# Fitting a nanobody to an ArsR family regulator

How does a binder grip a surface where charged side chains, exposed backbone and greasy patches lie side by side? Burying hydrocarbon usually pays, but a polar group that loses its water needs a new partner. That is the problem posed by our target, a bacterial regulatory protein of the ArsR family from Pseudomonadota.

Here is the target: MKLANIIDFQKALGDETRIRILMVIYQHQLCLCHLAHIFKLANSTLSKHLDILRRNGFIHKRKQGRFHYFYFNSAYQQQLNWLFDILADDEIIQSDQKLVKQLIAQELEHLPEIHAKENIL

And here is our starting binder, a nanobody: EVQLVESGGGVVQPGGSLRLSCAASGSVSEIANMYWYRQAAGIERELIATIMENDTTTYVDSVKGRFTISRDNSENTMYLQMNSLRAEDTGLYYCAALIFSDRGRRGYWGQGTLVTVSS

In silico complex, binder last:
């Protein structure tokens, strides 16, 4: 990794919202609809943060039908485990994790209504 | 339709080990994430371990270092190796999966396998 790439890598992590997004995506593949529900942000704002994370290699995007899912780049798991461990007990991070667990549980119960509403956006 | 079937539950002494299996059958095209949940008597079902299709894994603190989740994509089977079992690990263990289709992503549950840790 070149010096310039390391600087961009660190700058991508220098934002509260991007850290929170990364903390939920490393455990789960999530669509923009899930992220909008968790963070209460406009889709355009979320897309900007996601593009920064994706360009710097933290996350990937997959298109499945009409849905876009974001998932963690496993090549960086060892490099970021320290960050994930340090933040495990943070109140904001734990609140985000509770919301993600609720959304995953709803999806596992075959509740597609959330996807239909949010994908129109 | 997709079915998930758990196996490997049973009775074991504290400090013992068990290996749970979760086999997916039916029209399984692409499994995105697989999960182990457990439910002890009188409490809500708890997510304890996750494995993604890229083999990224996560665990709740209470099982880190003792439980290991893994998957065999050639057999559409997930495993949970449970070591150093404690009485509080007693409960009904469920597998769950999110599976991609042309209409999006859909969730499925197994029926559960009972694990009892008693002296």
């Amino acid at each position: 990794m070149k010096l310039a790439n390391i600087i961009d890598f660190q700058k991508a992590l220098g934002d509260e919202t991007r850290i929170r997004i990364l903390m939920v995506i490393y455990q789960h593949q999530l669509c923009l609809c899930h992220l909008a529900h968790i963070f209460k942000l406009a889709n355009s704002t979320l897309s900007k943060h996601l593009d920064i994370l994706r360009r710097n290699g933290f996350i990937h995007k997959r298109k499945q039908g009409r849905f876009h899912y974001f998932y963690f780049n496993s090549a960086y798991q060892q490099q970021l485990n320290w960050l994930f461990d340090i933040l495990a007990d943070d109140e904001i991070i734990q609140s985000d994790q509770k919301l993600v667990k609720q959304l995953i549980a709803q999806e596992l119960e075959h509740l597609p209504e959330i996807h239909a509403k949010e994908n129109i956006l | 339709e997709v079915q998930l079937v758990e196996s490997g539950g049973g009775v074991v002494q504290p400090g013992g080990s068990l290996r749970l299996s979760c086999a997916a059958s039916g029209s399984v095209s692409e499994i995105a994430n697989m999960y182990w949940y457990r439910q002890a008597a009188g409490i809500e079902r708890e997510l304890i371990a996750t494995i993604m299709e890229n083999d990224t894994t996560t665990y709740v603190d209470s099982v880190k270092g003792r439980f290991t989740i893994s998957r065999d994509n050639s057999e559409n089977t997930m495993y949970l190796q449970m070591n150093s079992l404690r009485a509080e690990d007693t409960g009904l263990y469920y597998c769950a999966a999110l599976i991609f289709s042309d209409r999006g992503r859909r969730g499925y549950w197994g029926q559960g396998t009972l694990v009892t840790v008693s002296s």

Every structure and outcome here is computed, and none is measured. Numbering runs sequentially along each chain, without an antibody scheme. Each step alters the binder and is compared with the baseline, the best design so far.

## N to Q at position 33, R to W at position 105

The binder's N33, in CDR1, grazes target H28 and Q29. Its R105, in CDR3, hydrogen-bonds to the target's Q29 backbone, rests against Y69 and forms a salt bridge with E107. With both substitutions, the predicted complex is far looser than the baseline's. No reliable pose emerges, and we cannot divide the blame.

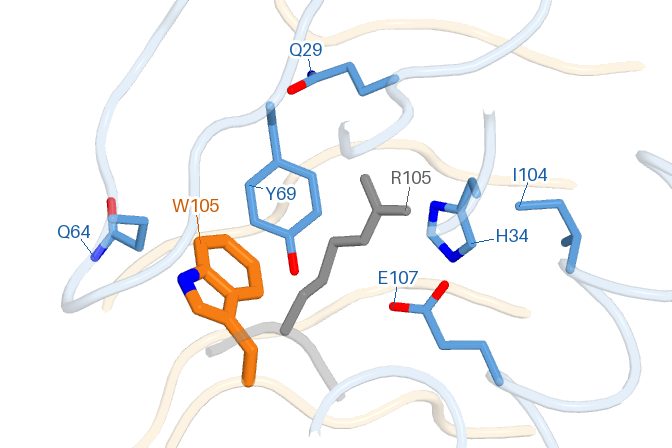
R to W at position 105, laid onto the earlier design's pose, with the old side chain gray, the new one orange and target residues, including Q29, Y69 and E107, blue. Dashes in these pictures mark polar contacts in a single prediction; the description keeps to bonds found in a majority of the models.

## R to V at position 105

Now only the arginine changes, the partner of target Q29, Y69 and E107. With valine in place, predicted binding is weaker than for the baseline. The pose is uncertain, but a short hydrocarbon cannot form a salt bridge, which plausibly contributes.

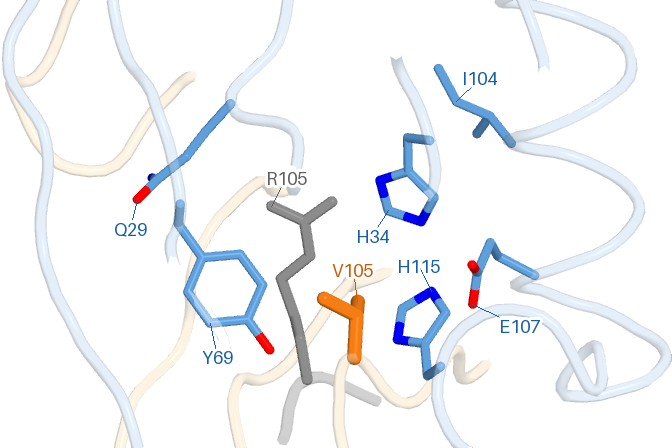
R to V at position 105, with target Q29, Y69 and E107.

## A to I at position 96

The binder's A96, in CDR3, sits against target L108. With isoleucine there, computed affinity falls below the baseline's. We get no dependable pose, though a spot that suits a methyl group may lack room for more.

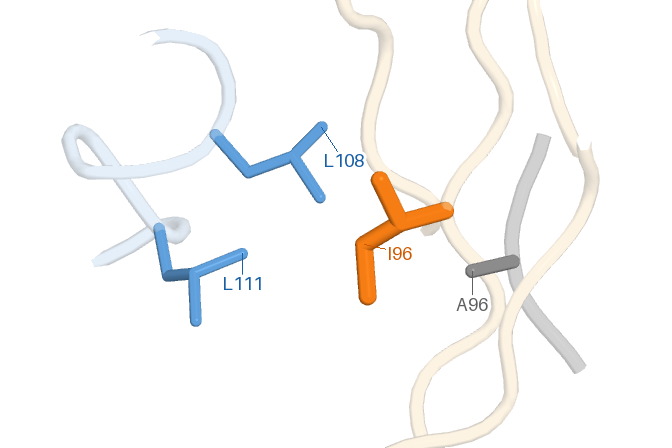
A to I at position 96, with target L108 and L111.

## T to I at position 56

In CDR2, the binder's T56 only brushes target Y26, F72, S74 and Q77. Swapping in isoleucine is predicted to make a stronger binder, and this becomes the baseline.

I56 nestles against target Y26, F72 and Q77, while binder L47 and N54 pick up target K101 and S74, respectively. Trading a hydroxyl for more hydrocarbon probably suits those aromatic neighbors.

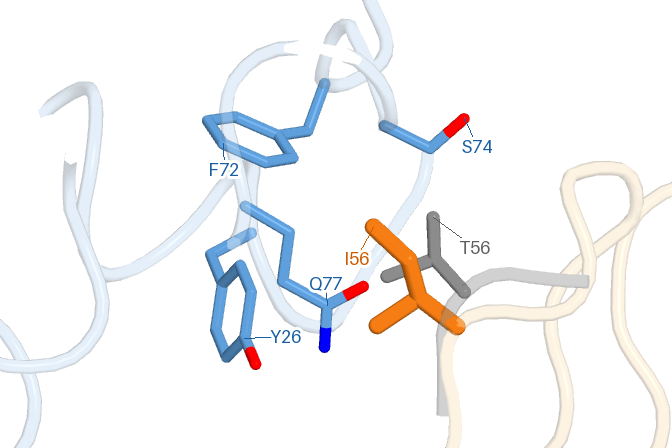
T to I at position 56, with target Y26, F72, S74 and Q77.

## Y to S at position 108

The binder's Y108, in CDR3, lightly touches target L108 and H110. Set against the baseline, the serine variant is about the same in predicted binding, so we keep tyrosine.

Serine makes no lasting contact. Elsewhere, contacts shuffle: binder N33 gains a hydrogen bond to target Q29, for instance, and binder E30 loses its salt bridge with target R62. The ring seems to contribute little.

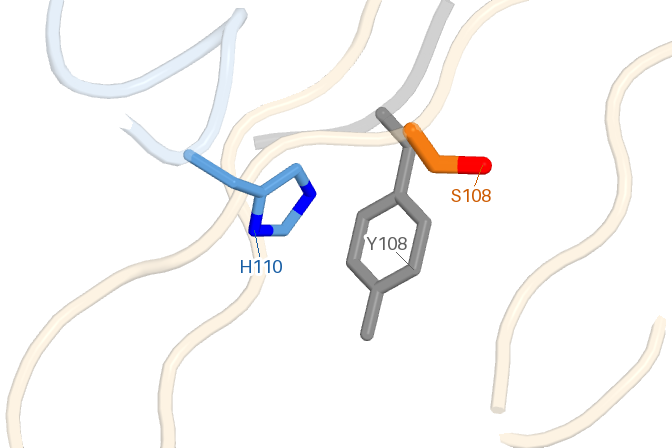
Y to S at position 108, with target H110.

## R to D at position 103, R to H at position 105

In CDR3, the binder's R103 skims target F67, while its R105 holds target Q29, Y69 and E107. As a result of this pair, predicted affinity drops sharply, and the baseline stands. There is no trustworthy pose, and this step alone cannot say which substitution is responsible.

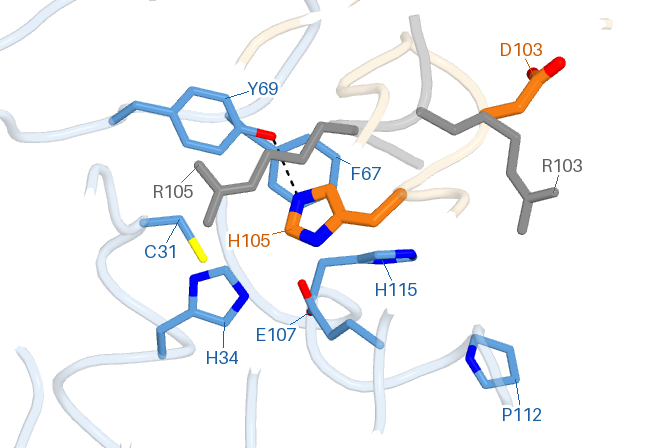
R to D at position 103 and R to H at position 105, with target F67, Y69 and E107.

## A to L at position 97, R to K at position 105

The binder's A97, in CDR3, just reaches target L108, and its R105 again starts out against target Q29, Y69 and E107. The complex bearing leucine and lysine is expected to be much looser than the baseline's, and its geometry is unresolved. Lysine keeps the charge, so perhaps arginine's flat, hydrogen-bonding tip matters, or leucine crowds its surroundings, or both.

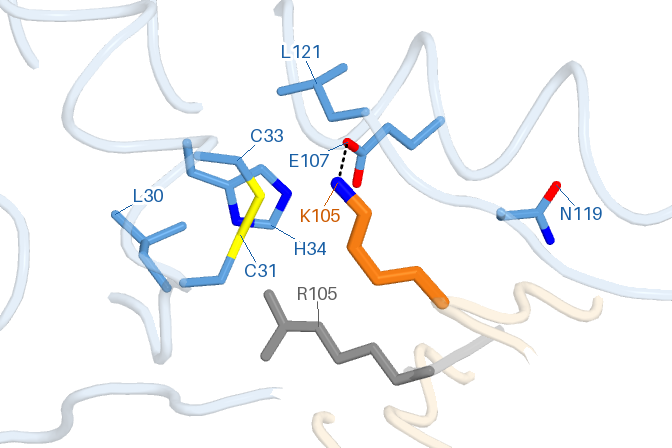
R to K at position 105, with target L30, H34 and E107.

## R to D at position 103

Here we change only the binder's R103, with its glancing contact to target F67. With aspartate in place, modelled binding is stronger, and we have a new baseline.

D103 merely grazes target Q64, G65 and F67, while binder N54 and F100 lose their packing against target S74 and Q29, respectively. These contacts do not explain the gain. The result does point to histidine at 105 as the liability in the earlier pair.

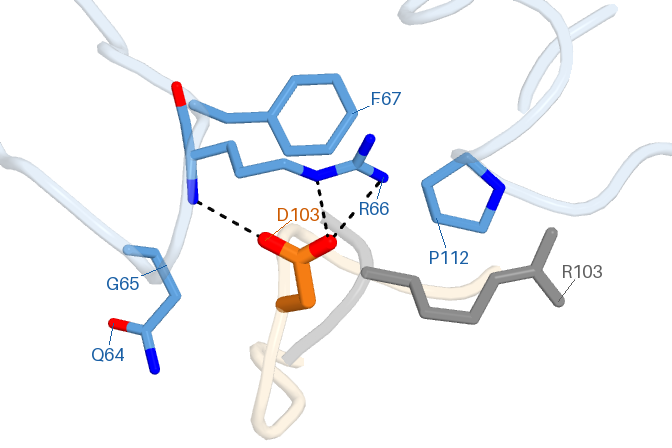
R to D at position 103, with target Q64, G65, R66 and F67.

## G to V at position 107

The binder's G107, in CDR3, makes only faint contact with target E107 and L108. With valine there, computed affinity falls far below the baseline's, and no clear pose forms. Glycine may allow a close approach or a backbone shape that valine cannot.

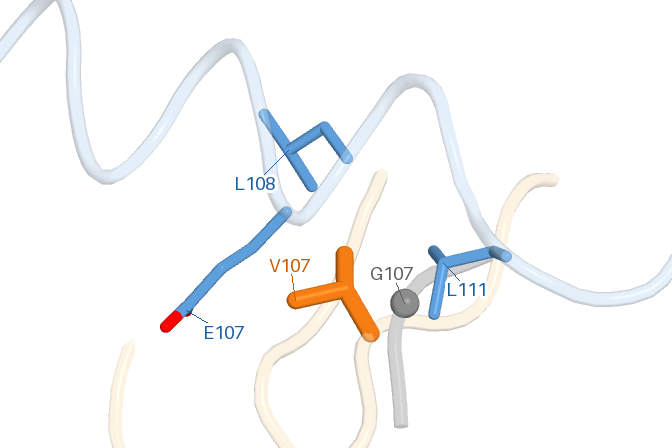
G to V at position 107, with target E107, L108 and L111.

## R to P at position 105

In this baseline, binder R105 hydrogen-bonds to the target's Q29 backbone, lies against Y69 and E107, and pairs with E107's charge. Its own backbone also bonds to target Y69. Swapping in proline is predicted to leave a much weaker binder.

P105 leans on target H34 and E107 but makes none of those polar links, and neighboring CDR3 contacts rearrange. Proline has neither a charge nor a backbone NH, which likely explains much of the loss.

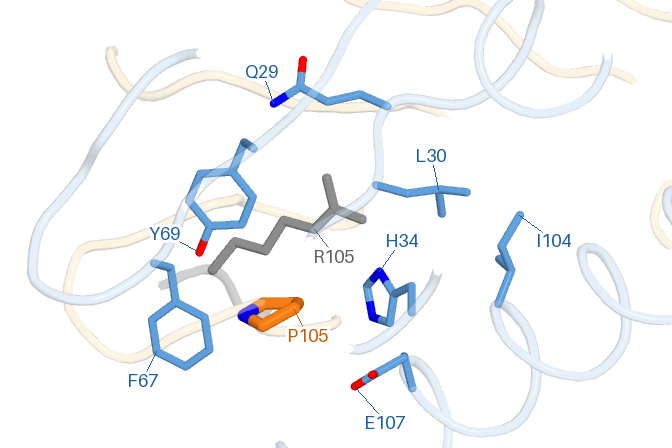
R to P at position 105, with target Q29, H34, Y69 and E107.

## E to Q at position 30, G to F at position 104

The binder's E30, in CDR1, forms a salt bridge with target R62, and its G104, in CDR3, brushes target Q64, F67 and Y69. Set against the baseline, this variant's predicted binding is inferior.

Q30 finds no steady partner, F104 hardly reaches target F67, and binder R105 loses its backbone bond to target Y69. The missing charge or a disturbed loop could each be responsible.

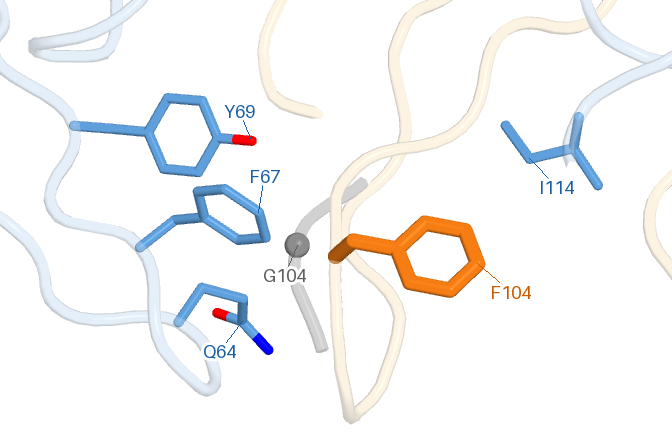
G to F at position 104, with target Q64, F67 and Y69.

## M to Q at position 52

The binder's M52, in CDR2, lies along target Q27, H28 and Q29. As a result of the change to glutamine, predicted affinity increases, and we carry it forward.

Q52 stays against target H28 and hydrogen-bonds to the backbone of target Y26 and Q27. With similar reach, an amide apparently satisfies backbone groups that methionine could only cover.

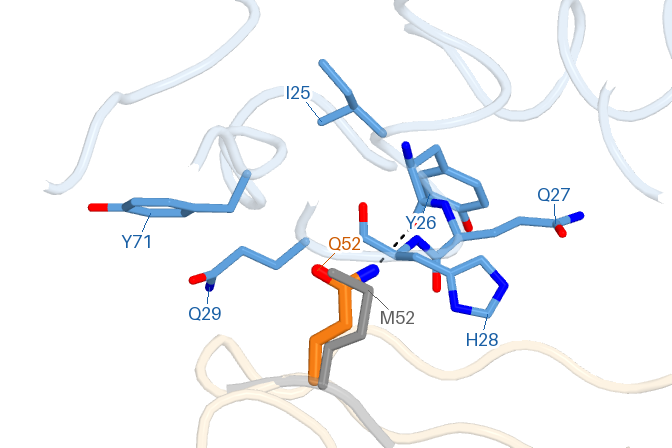
M to Q at position 52, with target Y26, Q27, H28 and Q29.

## F to T at position 100

In CDR3, the binder's F100 presses against target R62, Q64 and Y69. The modelled complex bearing threonine is likely looser than the baseline's.

Of those partners T100 keeps only Q64, and new bonds from binder N33 and Y35 to target H28 do not compensate. A broad ring probably spans the arginine and tyrosine as a small side chain cannot.

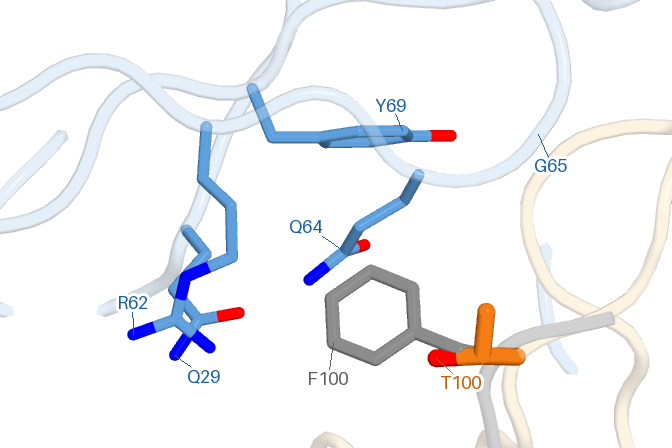
F to T at position 100, with target R62, Q64 and Y69.

## N to W at position 33, L to W at position 98

The binder's N33 skims target H28 and Q29, while its L98, in CDR3, rests on target E107 and L108. With both tryptophans in place, predicted binding is far weaker than for the baseline. No convincing pose appears, and either ring might be too bulky.

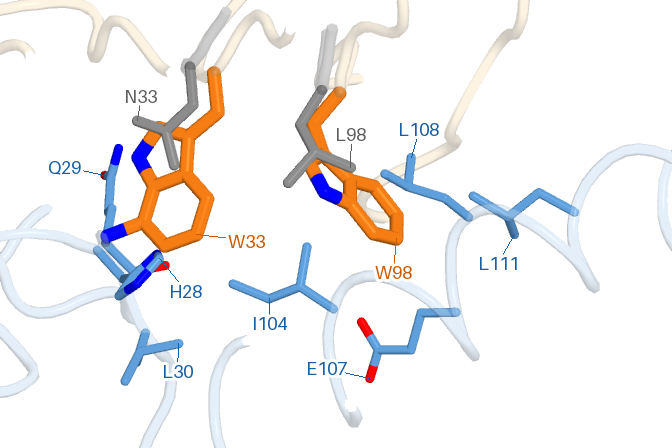
N to W at position 33 and L to W at position 98, with target H28, Q29, E107 and L108.

## A to L at position 96, F to V at position 100

The binder's A96 meets target L108, and its F100 covers target R62, Q64 and Y69. With leucine and valine there, computed affinity is greatly reduced from the baseline, and the pose is uncertain. Enlarging 96 and shrinking 100 have each been unfavorable alone, so both may contribute.

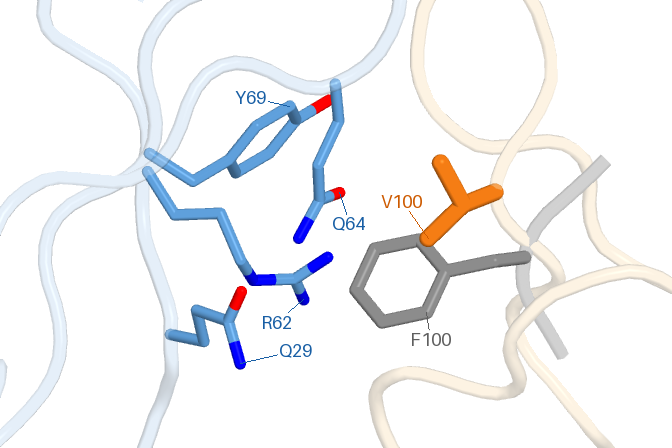
F to V at position 100, with target R62, Q64 and Y69.

## N to S at position 33, F to W at position 100

Again we start with binder N33 grazing target H28 and Q29, and binder F100 against target R62, Q64 and Y69. Swapping in serine and tryptophan is predicted to give a stronger binder, and both enter the baseline.

S33 has no stable contact, while W100 keeps the old ring's partners and adds target Q29. The wider ring is a plausible reason, but neither substitution is tested alone.

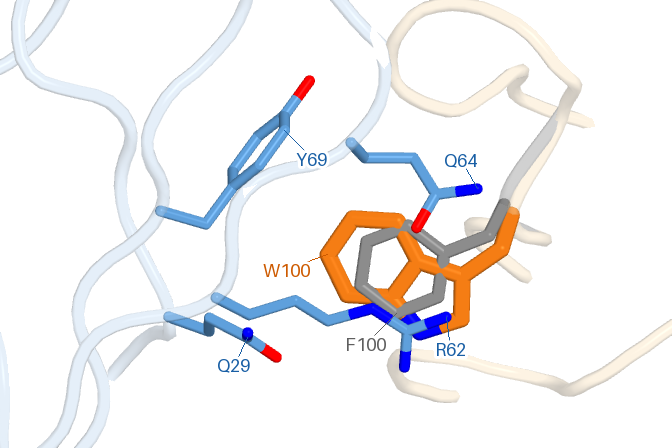
F to W at position 100, with target Q29, R62, Q64 and Y69.

## L to I at position 98

The binder's L98 sits against target E107 and L108. Set against the baseline, the isoleucine variant is far inferior in predicted binding.

I98 touches the same residues. Yet, amid some gains in CDR1, binder W100 loses target Q29, and binder D103 loses the salt bridge and hydrogen bond it makes with target R66 in this baseline. Branching nearer the backbone may shift the loop.

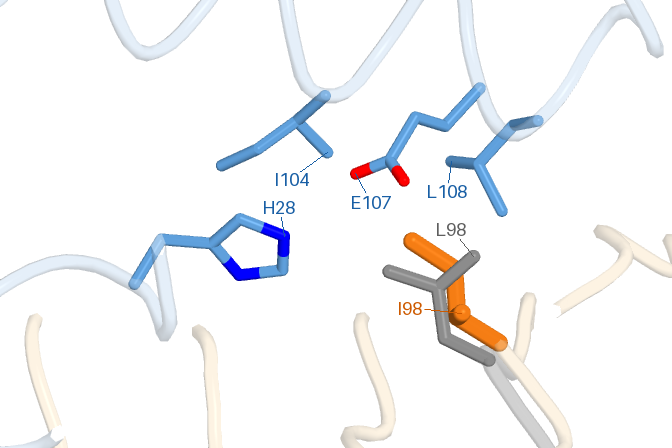
L to I at position 98, with target I104, E107 and L108.

## A to F at position 96, W to E at position 100

The binder's A96 touches target L108, and its W100 spans target Q29, R62, Q64 and Y69. As a result of these substitutions, predicted affinity falls steeply from the baseline, with no reliable pose. Crowding at 96 and loss of the ring at 100 are both reasonable suspects.

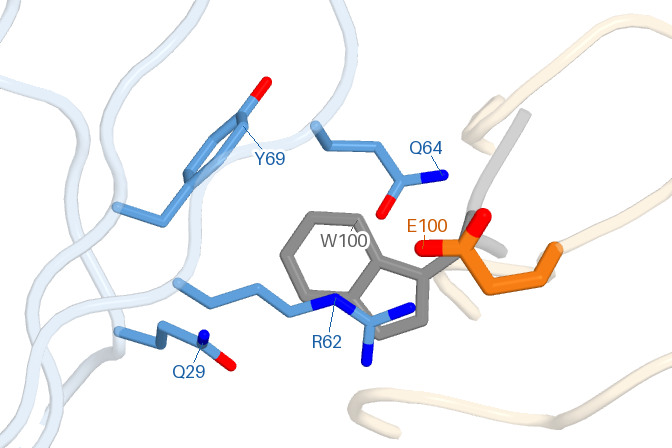
W to E at position 100, laid onto the earlier design's pose, with target Q29, R62, Q64 and Y69.

## What this target wants

The best design of the series is: EVQLVESGGGVVQPGGSLRLSCAASGSVSEIASMYWYRQAAGIERELIATIQENDITTYVDSVKGRFTISRDNSENTMYLQMNSLRAEDTGLYYCAALIWSDDGRRGYWGQGTLVTVSS

It carries N to S at position 33, M to Q at 52, T to I at 56, F to W at 100 and R to D at 103. Its interface is confidently modelled, and its predicted binding is far stronger than the starting design's.

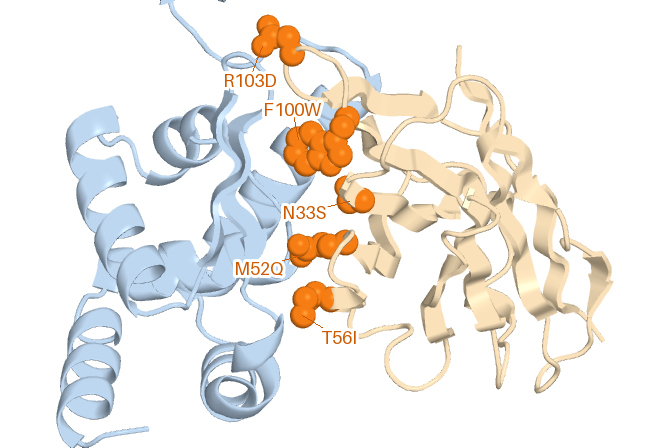
The whole final complex, target pale blue and binder pale orange, with side chains that differ from the start as orange spheres.

In the binder's CDR2, the predictions favor a hydrophobic side chain at 56, against target Y26 and F72, and an amide at 52 for the target's backbone. In CDR3, they favor a large aromatic at 100 and arginine at 105, which links target Q29, Y69 and E107. They also prefer aspartate at 103, which pairs with target R66 in the final model, while the binder's acidic E30 and E53 meet target R62.

Around target L108, where binder Y35, Y37 and W109 also gather, shape appears to count for more than added hydrocarbon, and the predictions favor keeping alanine at 96, leucine at 98 and glycine at 107. They argue against bulk at 96 or 107, branching near the backbone at 98, a small side chain at 100, and giving up the arginine at 105.